# Minibinder substitutions against a Campylobacter YbgC/FadM family acyl-CoA thioesterase

Target sequence: MRIRIYYEDTDAGGIVYHSNYIKFCERARSEIVFKAGIKFSKDRHFVVTKLLANYIKPAVLGDILEVKTCLESIGKASLSLNQNIYRTESINQVLKDPELLFTAKITVGFMLYGKLGRLEPELVSLFSSKL

Starting binder: GEAVNLDELSDEEFKQLIEQLFEGMEEIEEKLGISSDEIDEVVFKKNGKELTLEFYADEEKPPVYVKKFELN

Predicted starting complex, target first:
């Protein structure tokens, strides 16, 4: 998922405010869900239950970022993901290679009828709607 | 191995991964006599085109079953 950094994403110090990286990760996960054609409702959706973030280098105004989302594991009631954010373009310099800015380990739970759901039914429904 | 990048899977590769996950659950029941309900977590590892699925009954013990396949 490709993101341009605008003034609204930055703080008074001219760098991207730390909470925005988490927002970018959420949008990347949502885009995967949308492309898969997965239908969510109040009674059937994912929730983040754990997030561990590392802030490596700041993004600045005009940067182009890319979020990479990787699946590590599937548990009974959760998914474990890694989400990395790279700077791929900058208005201030020519980049030779993508630059890692941020990493996150994310645990996502399944919510089914107001309770954490079991892996098998939610997983099958999720992936079947993609296929 | 590295984690599976969901952004880079084709629809056919994604379908293959899901088929292998469920086939692995069936193989565990048939070959080992272990109920699929006893599997707590499945870890995905990629090395080039080869995927390894590790099936755990307990995260702190070795996997009870390992399944490898190549993405087409």
């Amino acid at each position: 998922m490709r993101i341009r950094i605008y003034y609204e994403d930055t703080d008074a110090g001219g760098i991207v405010y730390h909470s925005n990286y988490i927002k970018f990760c959420e949008r990347a996960r949502s885009e995967i869900v949308f492309k898969a054609g997965i239908k969510f409702s109040k009674d059937r959706h994912f929730v983040v239950t754990k997030l561990l973030a590392n802030y490596i280098k700041p993004a600045v105004l005009g940067d182009i970022l890319e979020v990479k989302t990787c699946l590590e594991s599937i548990g009974k009631a959760s998914l474990s993901l890694n989400q990395n954010i790279y700077r791929t373009e900058s208005i201030n310099q020519v980049l030779k290679d993508p630059e890692l800015l941020f990493t996150a380990k994310i645990t996502v739970g399944f919510m089914l009828y107001g309770k954490l759901g079991r892996l098998e039914p939610e997983l099958v429904s999720l992936f079947s709607s993609k296929l | 191995g590295e984690a599976v990048n969901l952004d880079e899977l084709s629809d056919e590769e994604f379908k293959q991964l899901i088929e292998q996950l469920f086939e692995g659950m069936e193989e565990i029941e048939e070959k080992l006599g272990i109920s699929s309900d006893e599997i707590d977590e499945v870890v995905f590892k990629k090395n080039g085109k080869e995927l390894t699925l590790e099936f755990y009954a307990d995260e702190e013990k070795p996997p009870v079953y390992v399944k490898k396949f190549e993405l087409n």

All structures and binding outcomes here are computed, and none is measured.

## p.Phe44Tyr

Replacing Phe44 in the binder's first strand with tyrosine is expected to hurt. The phenylalanine rests against target Leu71, Ser73 and Ile74, and its backbone hydrogen-bonds to target Glu72. The candidate has no reliable docking position, perhaps because the added hydroxyl suits this largely nonpolar patch poorly. The starting design remains the running best.

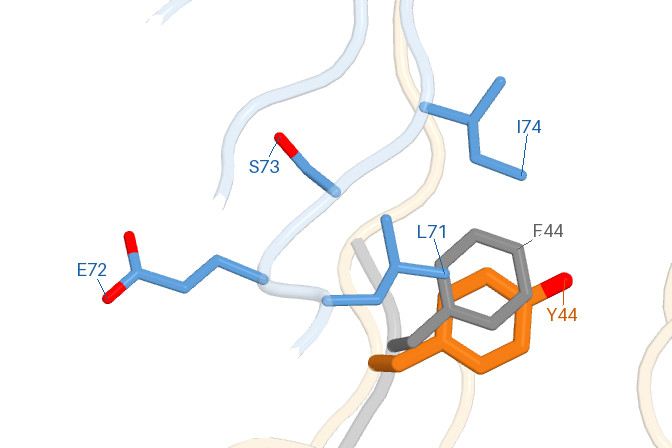
p.Phe44Tyr beside target Leu71, Glu72, Ser73 and Ile74, with the old side chain gray, the new one orange and target residues blue. Throughout, dashed lines are the polar contacts of just the one model drawn; some don't hold up in repeat predictions, and the text doesn't count them.

## p.Glu8Lys and p.Ile39Ser

These two loop substitutions are expected to hurt and are dropped. Binder Glu8 forms a salt bridge with target Lys68, while Ile39 only grazes target Lys76. With both changed, the binder's placement becomes uncertain. Swapping an attraction for two like charges is a plausible cause, though neither substitution is tested alone.

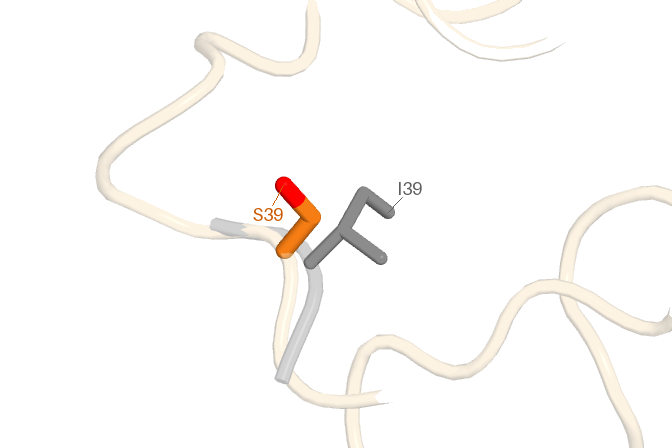
p.Ile39Ser laid onto the earlier pose, with no target residue near enough to draw.

## p.Asp11Lys

Lysine at position 11, in the binder's first helix, is expected to help greatly and enters the running best. The aspartate hardly reaches target Lys130, whereas the lysine lies against target Ala36. Binder Asp7 gains a backbone hydrogen bond to target Lys35 and packing on Thr69, and binder Ile18 meets target Leu123. Binder Lys15 loses target Leu131, and binder Asp40 loses its backbone bond to target Lys76.

Target Ala36 sits at the end of a helix, where exposed carbonyls tend to favor positive charge, which may explain the gain.

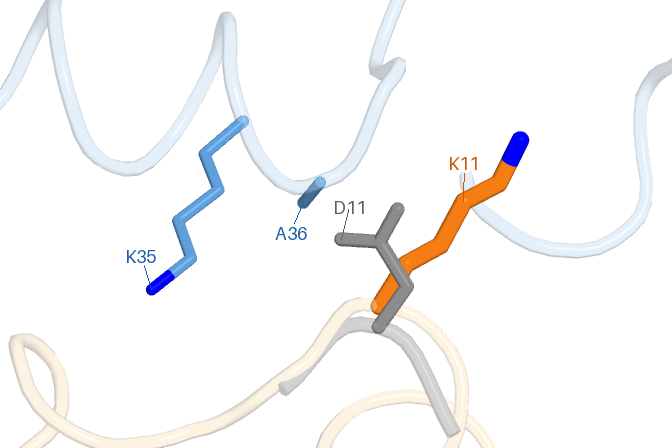
p.Asp11Lys near target Lys35 and Ala36, with the old binder laid onto the new pose.

## p.Asp7Leu, p.Asp37Ser and p.Glu41Lys

Changing these three acidic residues is expected to hurt badly, so the running best stands. Binder Asp7 sits against target Lys68 and Thr69, with hydrogen bonds to Lys35 and Thr69. Binder Asp37 bonds through the backbone to target Lys76 and pairs with Arg118, and strand residue Glu41 hydrogen-bonds to target Ser73. No dependable complex emerges. Removing negative charge beside a basic surface may be responsible, but the three effects cannot be separated.

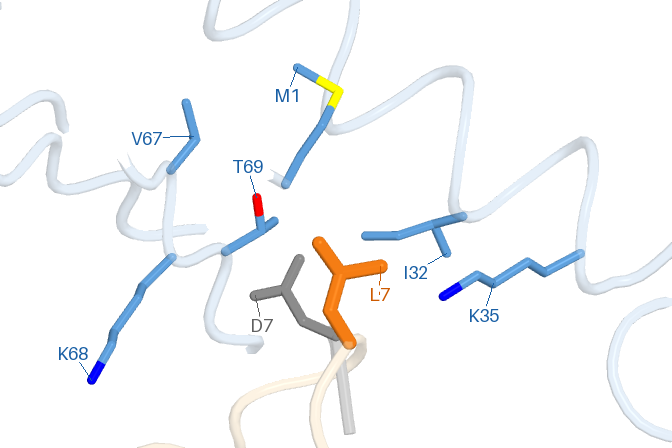
p.Asp7Leu among target Ile32, Lys35, Val67, Lys68 and Thr69.

## p.Phe14Thr

Threonine in place of Phe14, in the binder's first helix, is expected to hurt and is not kept. The ring touches target Ala36 and Phe127, while threonine reaches only Leu131. Binder Ile18 trades target Leu123 for Ser128, and the contacts from binder Asp7 to target Lys35 and binder Lys11 to target Ala36 disappear. A small side chain probably cannot span the two target helices.

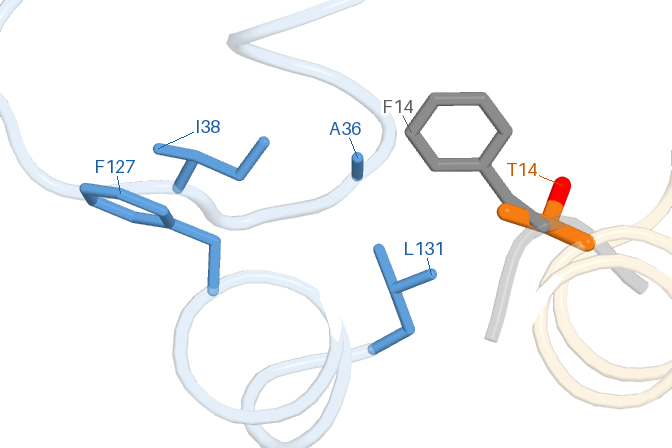
p.Phe14Thr with target Ala36, Ile38, Phe127 and Leu131.

## p.Phe14Asp

Aspartate at the same position is expected to hurt severely, and Phe14 stays. Packing on target Ala36 and Phe127 gives way to an unresolved binding mode. Like threonine, aspartate lacks the ring's bulk, and it also brings a charge to a hydrophobic surface, which may explain the larger penalty.

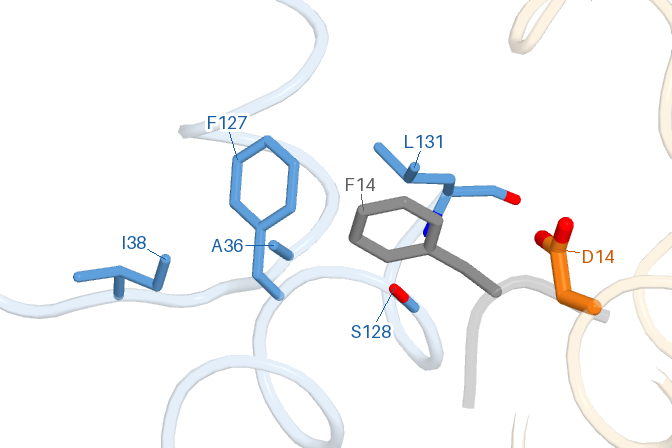
p.Phe14Asp with target Ala36, Ile38, Phe127, Ser128 and Leu131.

## p.Val4Leu and p.Leu6Glu

This pair in the binder's N-terminal loop is expected to hurt substantially and is discarded. Val4 and Leu6 make backbone hydrogen bonds to target Leu71 and Thr69, respectively, and the Leu6 side chain nestles against target Ile32 and Leu71. The candidate cannot be placed with confidence. A carboxylate between those nonpolar residues is the likelier problem, although the conservative change at position 4 could contribute.

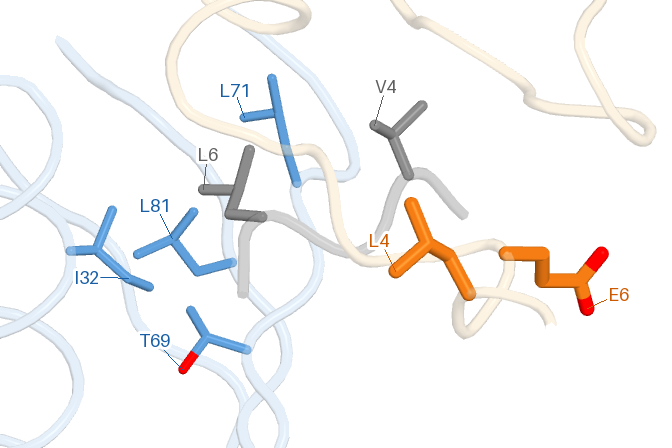
p.Leu6Glu and p.Val4Leu laid onto the earlier pose, near target Ile32, Thr69, Leu71 and Leu81.

## p.Asp7Tyr

On its own, this loop substitution is expected to hurt greatly, leaving the running best unchanged. Binder Asp7 fits against target Lys68 and Thr69 and hydrogen-bonds to Lys35 and Thr69. Tyrosine yields no trustworthy pose, suggesting that a bulky ring crowds the loop where it runs along the target strand.

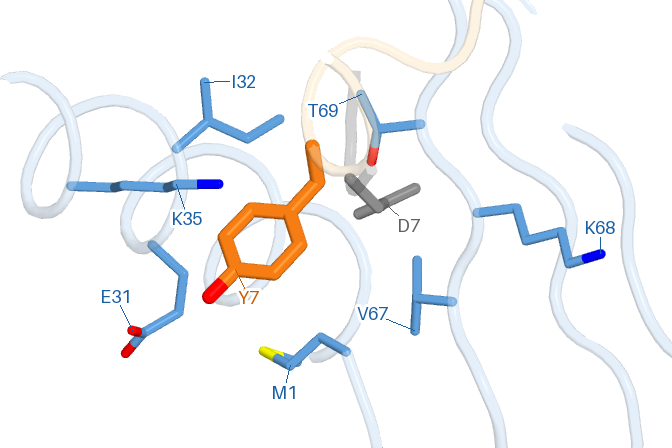
p.Asp7Tyr among target Glu31, Ile32, Lys35, Val67, Lys68 and Thr69.

## p.Lys11Asp and p.Val43Ile

Together these are expected to hurt a great deal, and neither is retained. Binder Lys11 contacts target Ala36, while strand residue Val43 merely brushes target Glu72 and Ser73. The candidate lacks a credible docked arrangement. Undoing the earlier gain at position 11 is the natural suspect, but the starting design docks with aspartate there, so the contacts leave part of this loss unexplained.

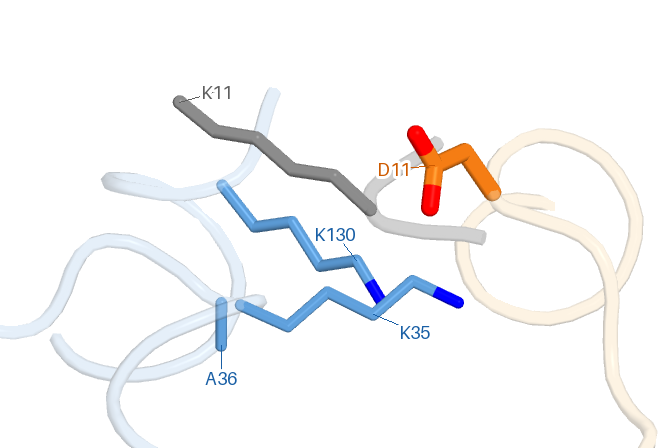
p.Lys11Asp near target Lys35, Ala36 and Lys130.

## p.Asn5Asp and p.Phe22Tyr

This candidate is expected to make little difference and does not replace the running best. In the binder's loop, Asn5 touches target Cys70, whereas aspartate forms a salt bridge with target Lys68. In the first helix, Phe22 covers target Glu120 and Val124, and tyrosine keeps only Val124. A gain and a loss may cancel, or both may be minor.

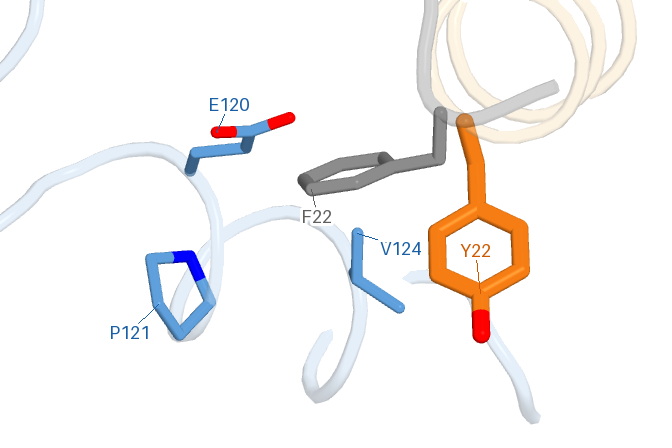
p.Phe22Tyr against target Glu120, Pro121 and Val124.

## p.Lys11Met and p.Ile39Pro

The combination is expected to hurt and is set aside. Binder Met11 touches target Ala36 as lysine does, Pro39 stays as marginal to target Lys76 as isoleucine, and binder Phe22 adds target Leu119. These contacts do not explain the decline. The missing positive charge or proline's constraint on the loop could each matter.

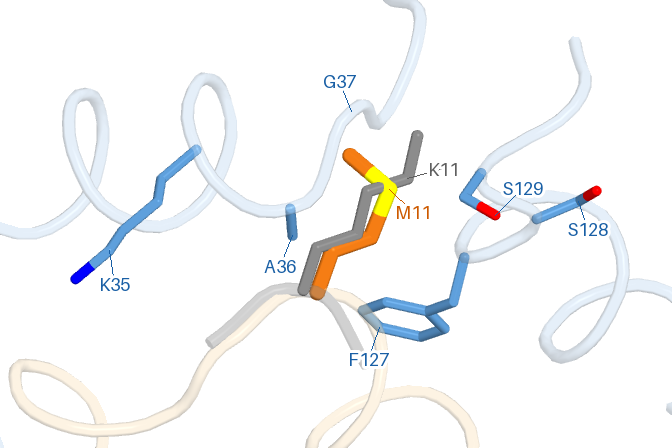
p.Lys11Met near target Lys35, Ala36, Gly37, Phe127 and Ser128.

## p.Val42Ser

Serine at position 42, in the binder's first strand, is expected to help and joins the running best. Both residues make the same backbone hydrogen bonding with target Ile74. Binder Leu21 now reaches Ile74 too, while binder Ala3 loses target Cys70, binder Ile18 loses target Leu123, and binder Phe44 loses its backbone bond to target Glu72. The smaller side chain may let the helix settle toward Ile74, but the contacts offer no clear explanation.

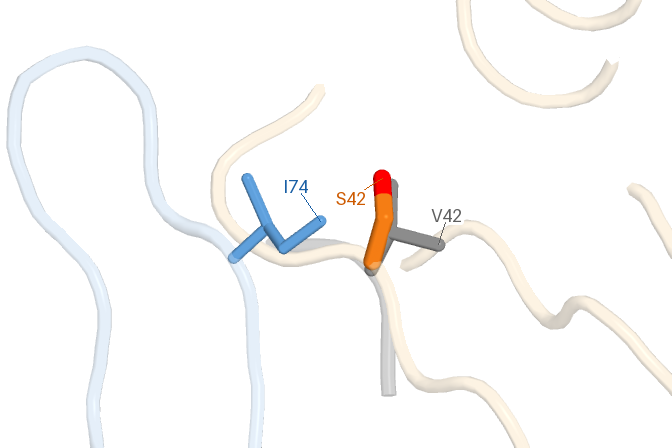
p.Val42Ser beside target Ile74.

## p.Asp7Gly

Glycine here is expected neither to help nor to hurt appreciably, and Asp7 is kept. The aspartate's packing on target Lys68 and Thr69 and its hydrogen bond to the Thr69 backbone shrink to glancing contacts with Ile32, Lys35 and Thr69. Binder Leu9 gains a backbone bond to target Lys35, and binder Phe22 loses target Pro121. The carboxylate appears dispensable, which points to bulk as tyrosine's problem.

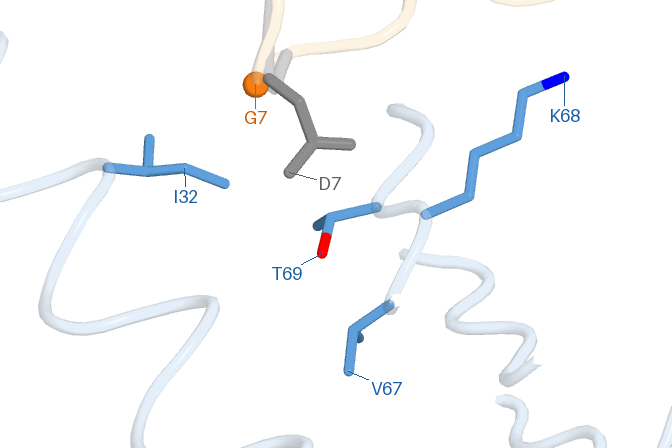
p.Asp7Gly near target Ile32, Val67, Lys68 and Thr69.

## p.Lys15Phe and p.Ile18Phe

Two new phenylalanines in the binder's first helix are expected to help, and both are carried forward. Lys15 has no persistent target contact, but Phe15 lies among target Ala36, Ile38, Val124, Phe127 and Ser128. Ile18 touches target Val124, and Phe18 extends this to Ile74 and Leu79. Binder Leu9 also gains a backbone bond to target Lys35. The rings seem to fill a hydrophobic groove between the target's helices and strands, though their individual shares are unknown.

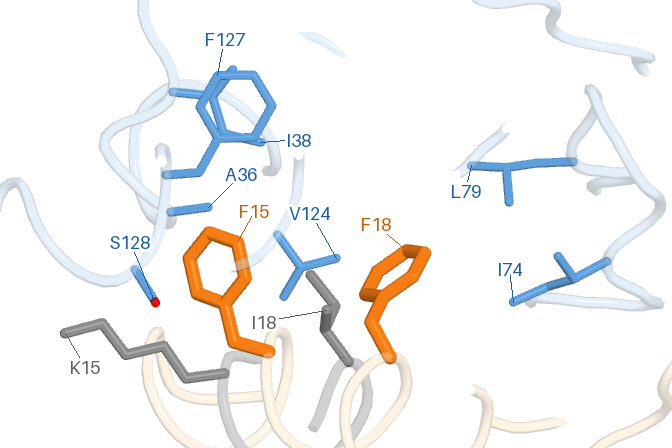
p.Lys15Phe and p.Ile18Phe with target Ala36, Ile38, Ile74, Leu79, Val124, Phe127 and Ser128.

## p.Val4Ser, p.Asp7Glu and p.Lys11Ile

This trio is expected to hurt heavily, and the running best holds. Binder Val4 bonds to the backbone of target Leu71, binder Asp7 sits on target Lys68 and Thr69, and binder Lys11 touches target Ala36 and Leu131. No convincing pose survives. A longer residue at position 7 and an uncharged, branched one at 11 are both plausible causes, and serine at 4 cannot be excluded.

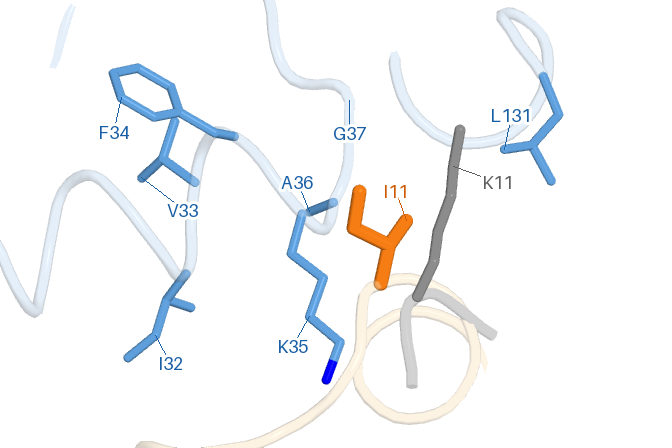
p.Lys11Ile laid onto the earlier pose, near target Lys35, Ala36, Gly37 and Leu131.

## p.Lys11Asp

Restoring aspartate alone is expected to hurt sharply, so Lys11 remains. The lysine lies against target Ala36 and Leu131, while the aspartate candidate has no well-defined placement. This isolates the position and supports the inference that negative charge is unwelcome beside the end of the target helix, even with the added phenylalanines present.

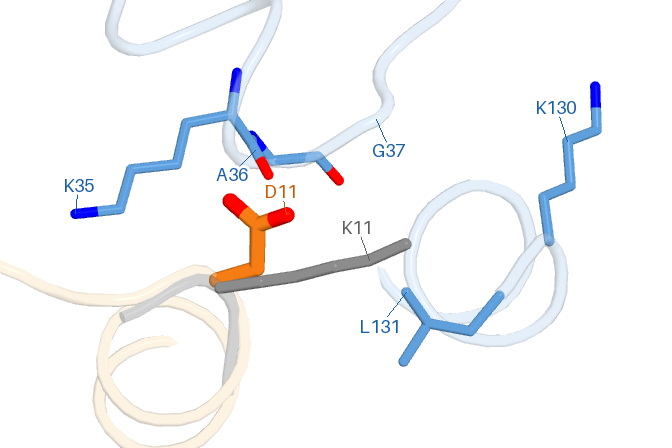
p.Lys11Asp laid onto the earlier pose, near target Lys35, Ala36, Gly37, Lys130 and Leu131.

## p.Asp7Arg and p.Phe44Tyr

These substitutions are expected to hurt considerably and are not adopted. Binder Asp7 contacts target Lys68 and Thr69, and binder Phe44 rests on target Leu71 and Ile74. The new complex is too uncertain to assign contacts. Tyr44 is already unfavorable by itself, and arginine may add crowding and repulsion beside target Lys68.

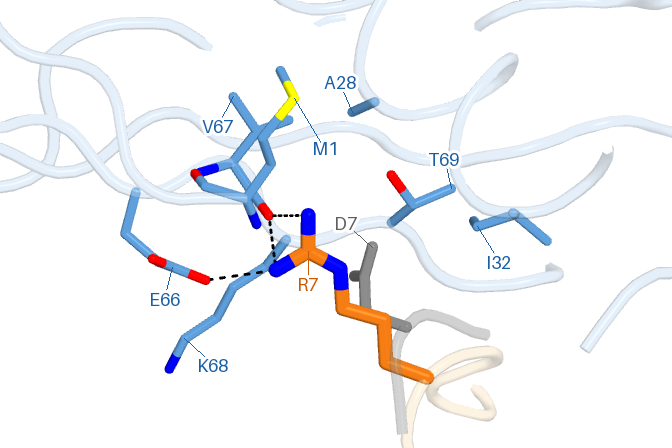
p.Asp7Arg among target Ile32, Glu66, Val67, Lys68 and Thr69.

## p.Lys11Arg, p.Glu13Gln and p.Val66Thr

This candidate is expected to help and becomes the running best. Binder Arg11 keeps lysine's packing on target Ala36, gives up Leu131, and hydrogen-bonds to the backbones of target Ala36 and Ser128. Binder positions 13, in the first helix, and 66, in the third strand, make no lasting target contact before or after. Arginine's bridge between two target helices is the most visible explanation, but it is not tested apart from the other substitutions.

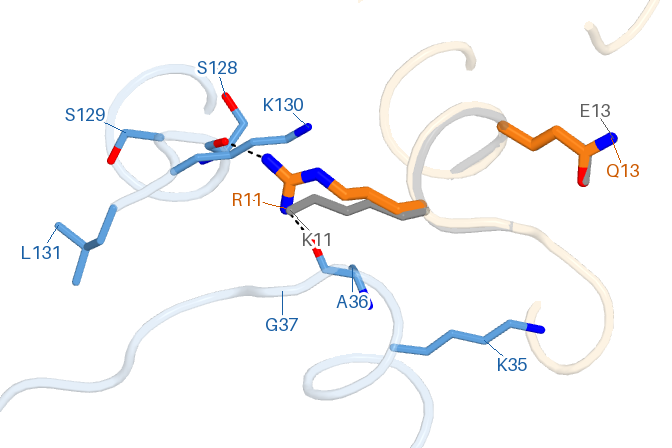
p.Lys11Arg and p.Glu13Gln, with target Lys35, Ala36, Gly37, Ser128, Ser129, Lys130 and Leu131.

## The overall best design

The best design carries p.Asp11Arg, p.Glu13Gln, p.Lys15Phe, p.Ile18Phe, p.Val42Ser and p.Val66Thr relative to the start. Its interface is confidently modelled, and it is predicted to bind far better than the starting binder.

Final binder: GEAVNLDELSREQFFQLFEQLFEGMEEIEEKLGISSDEIDESVFKKNGKELTLEFYADEEKPPVYTKKFELN

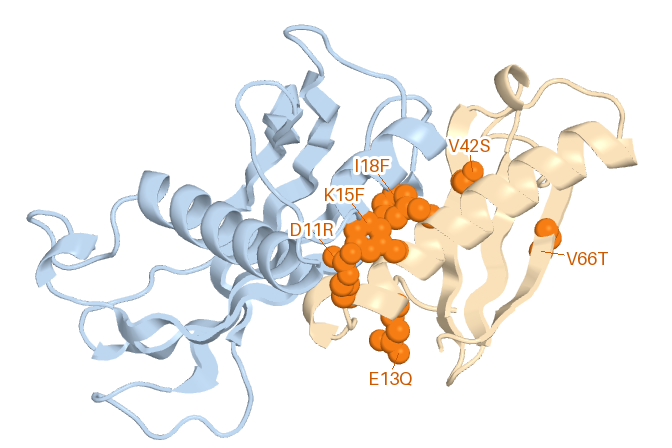
The whole final complex, with the target pale blue, the binder pale orange and side chains that differ from the start as orange spheres.

## What this target wants from a binder

The predictions favor a helix with large hydrophobic side chains along one face. Binder Phe14 covers target Ile32 and Ala36, and Phe15, Phe18, Leu21 and Phe22 continue across a surface that includes target Ile38, Ile74, Leu79, Leu119, Val124 and Phe127. At binder position 11 they favor a long, positive side chain, with arginine able to reach the backbones of target Ala36 and Ser128.

They also favor backbone hydrogen bonds along the target's strands, from binder Val4, Leu6 and Ser42 to target Leu71, Thr69 and Ile74, respectively. Nonpolar Leu6 and Phe44 pack alongside, serine is preferred to valine at 42, and position 7 accepts a small residue, either aspartate or glycine. Binder Asp37, Asp40 and Glu41 complement target Arg118, Lys76 and Ser73, although their separate contributions are untested.

The clearest things to avoid, by these predictions, are aspartate at binder position 11, a small polar or charged residue at 14, a bulky ring at 7 and tyrosine at 44. Glutamate at 6 and lysine at 8 also look unfavorable, on the weaker evidence of combined substitutions.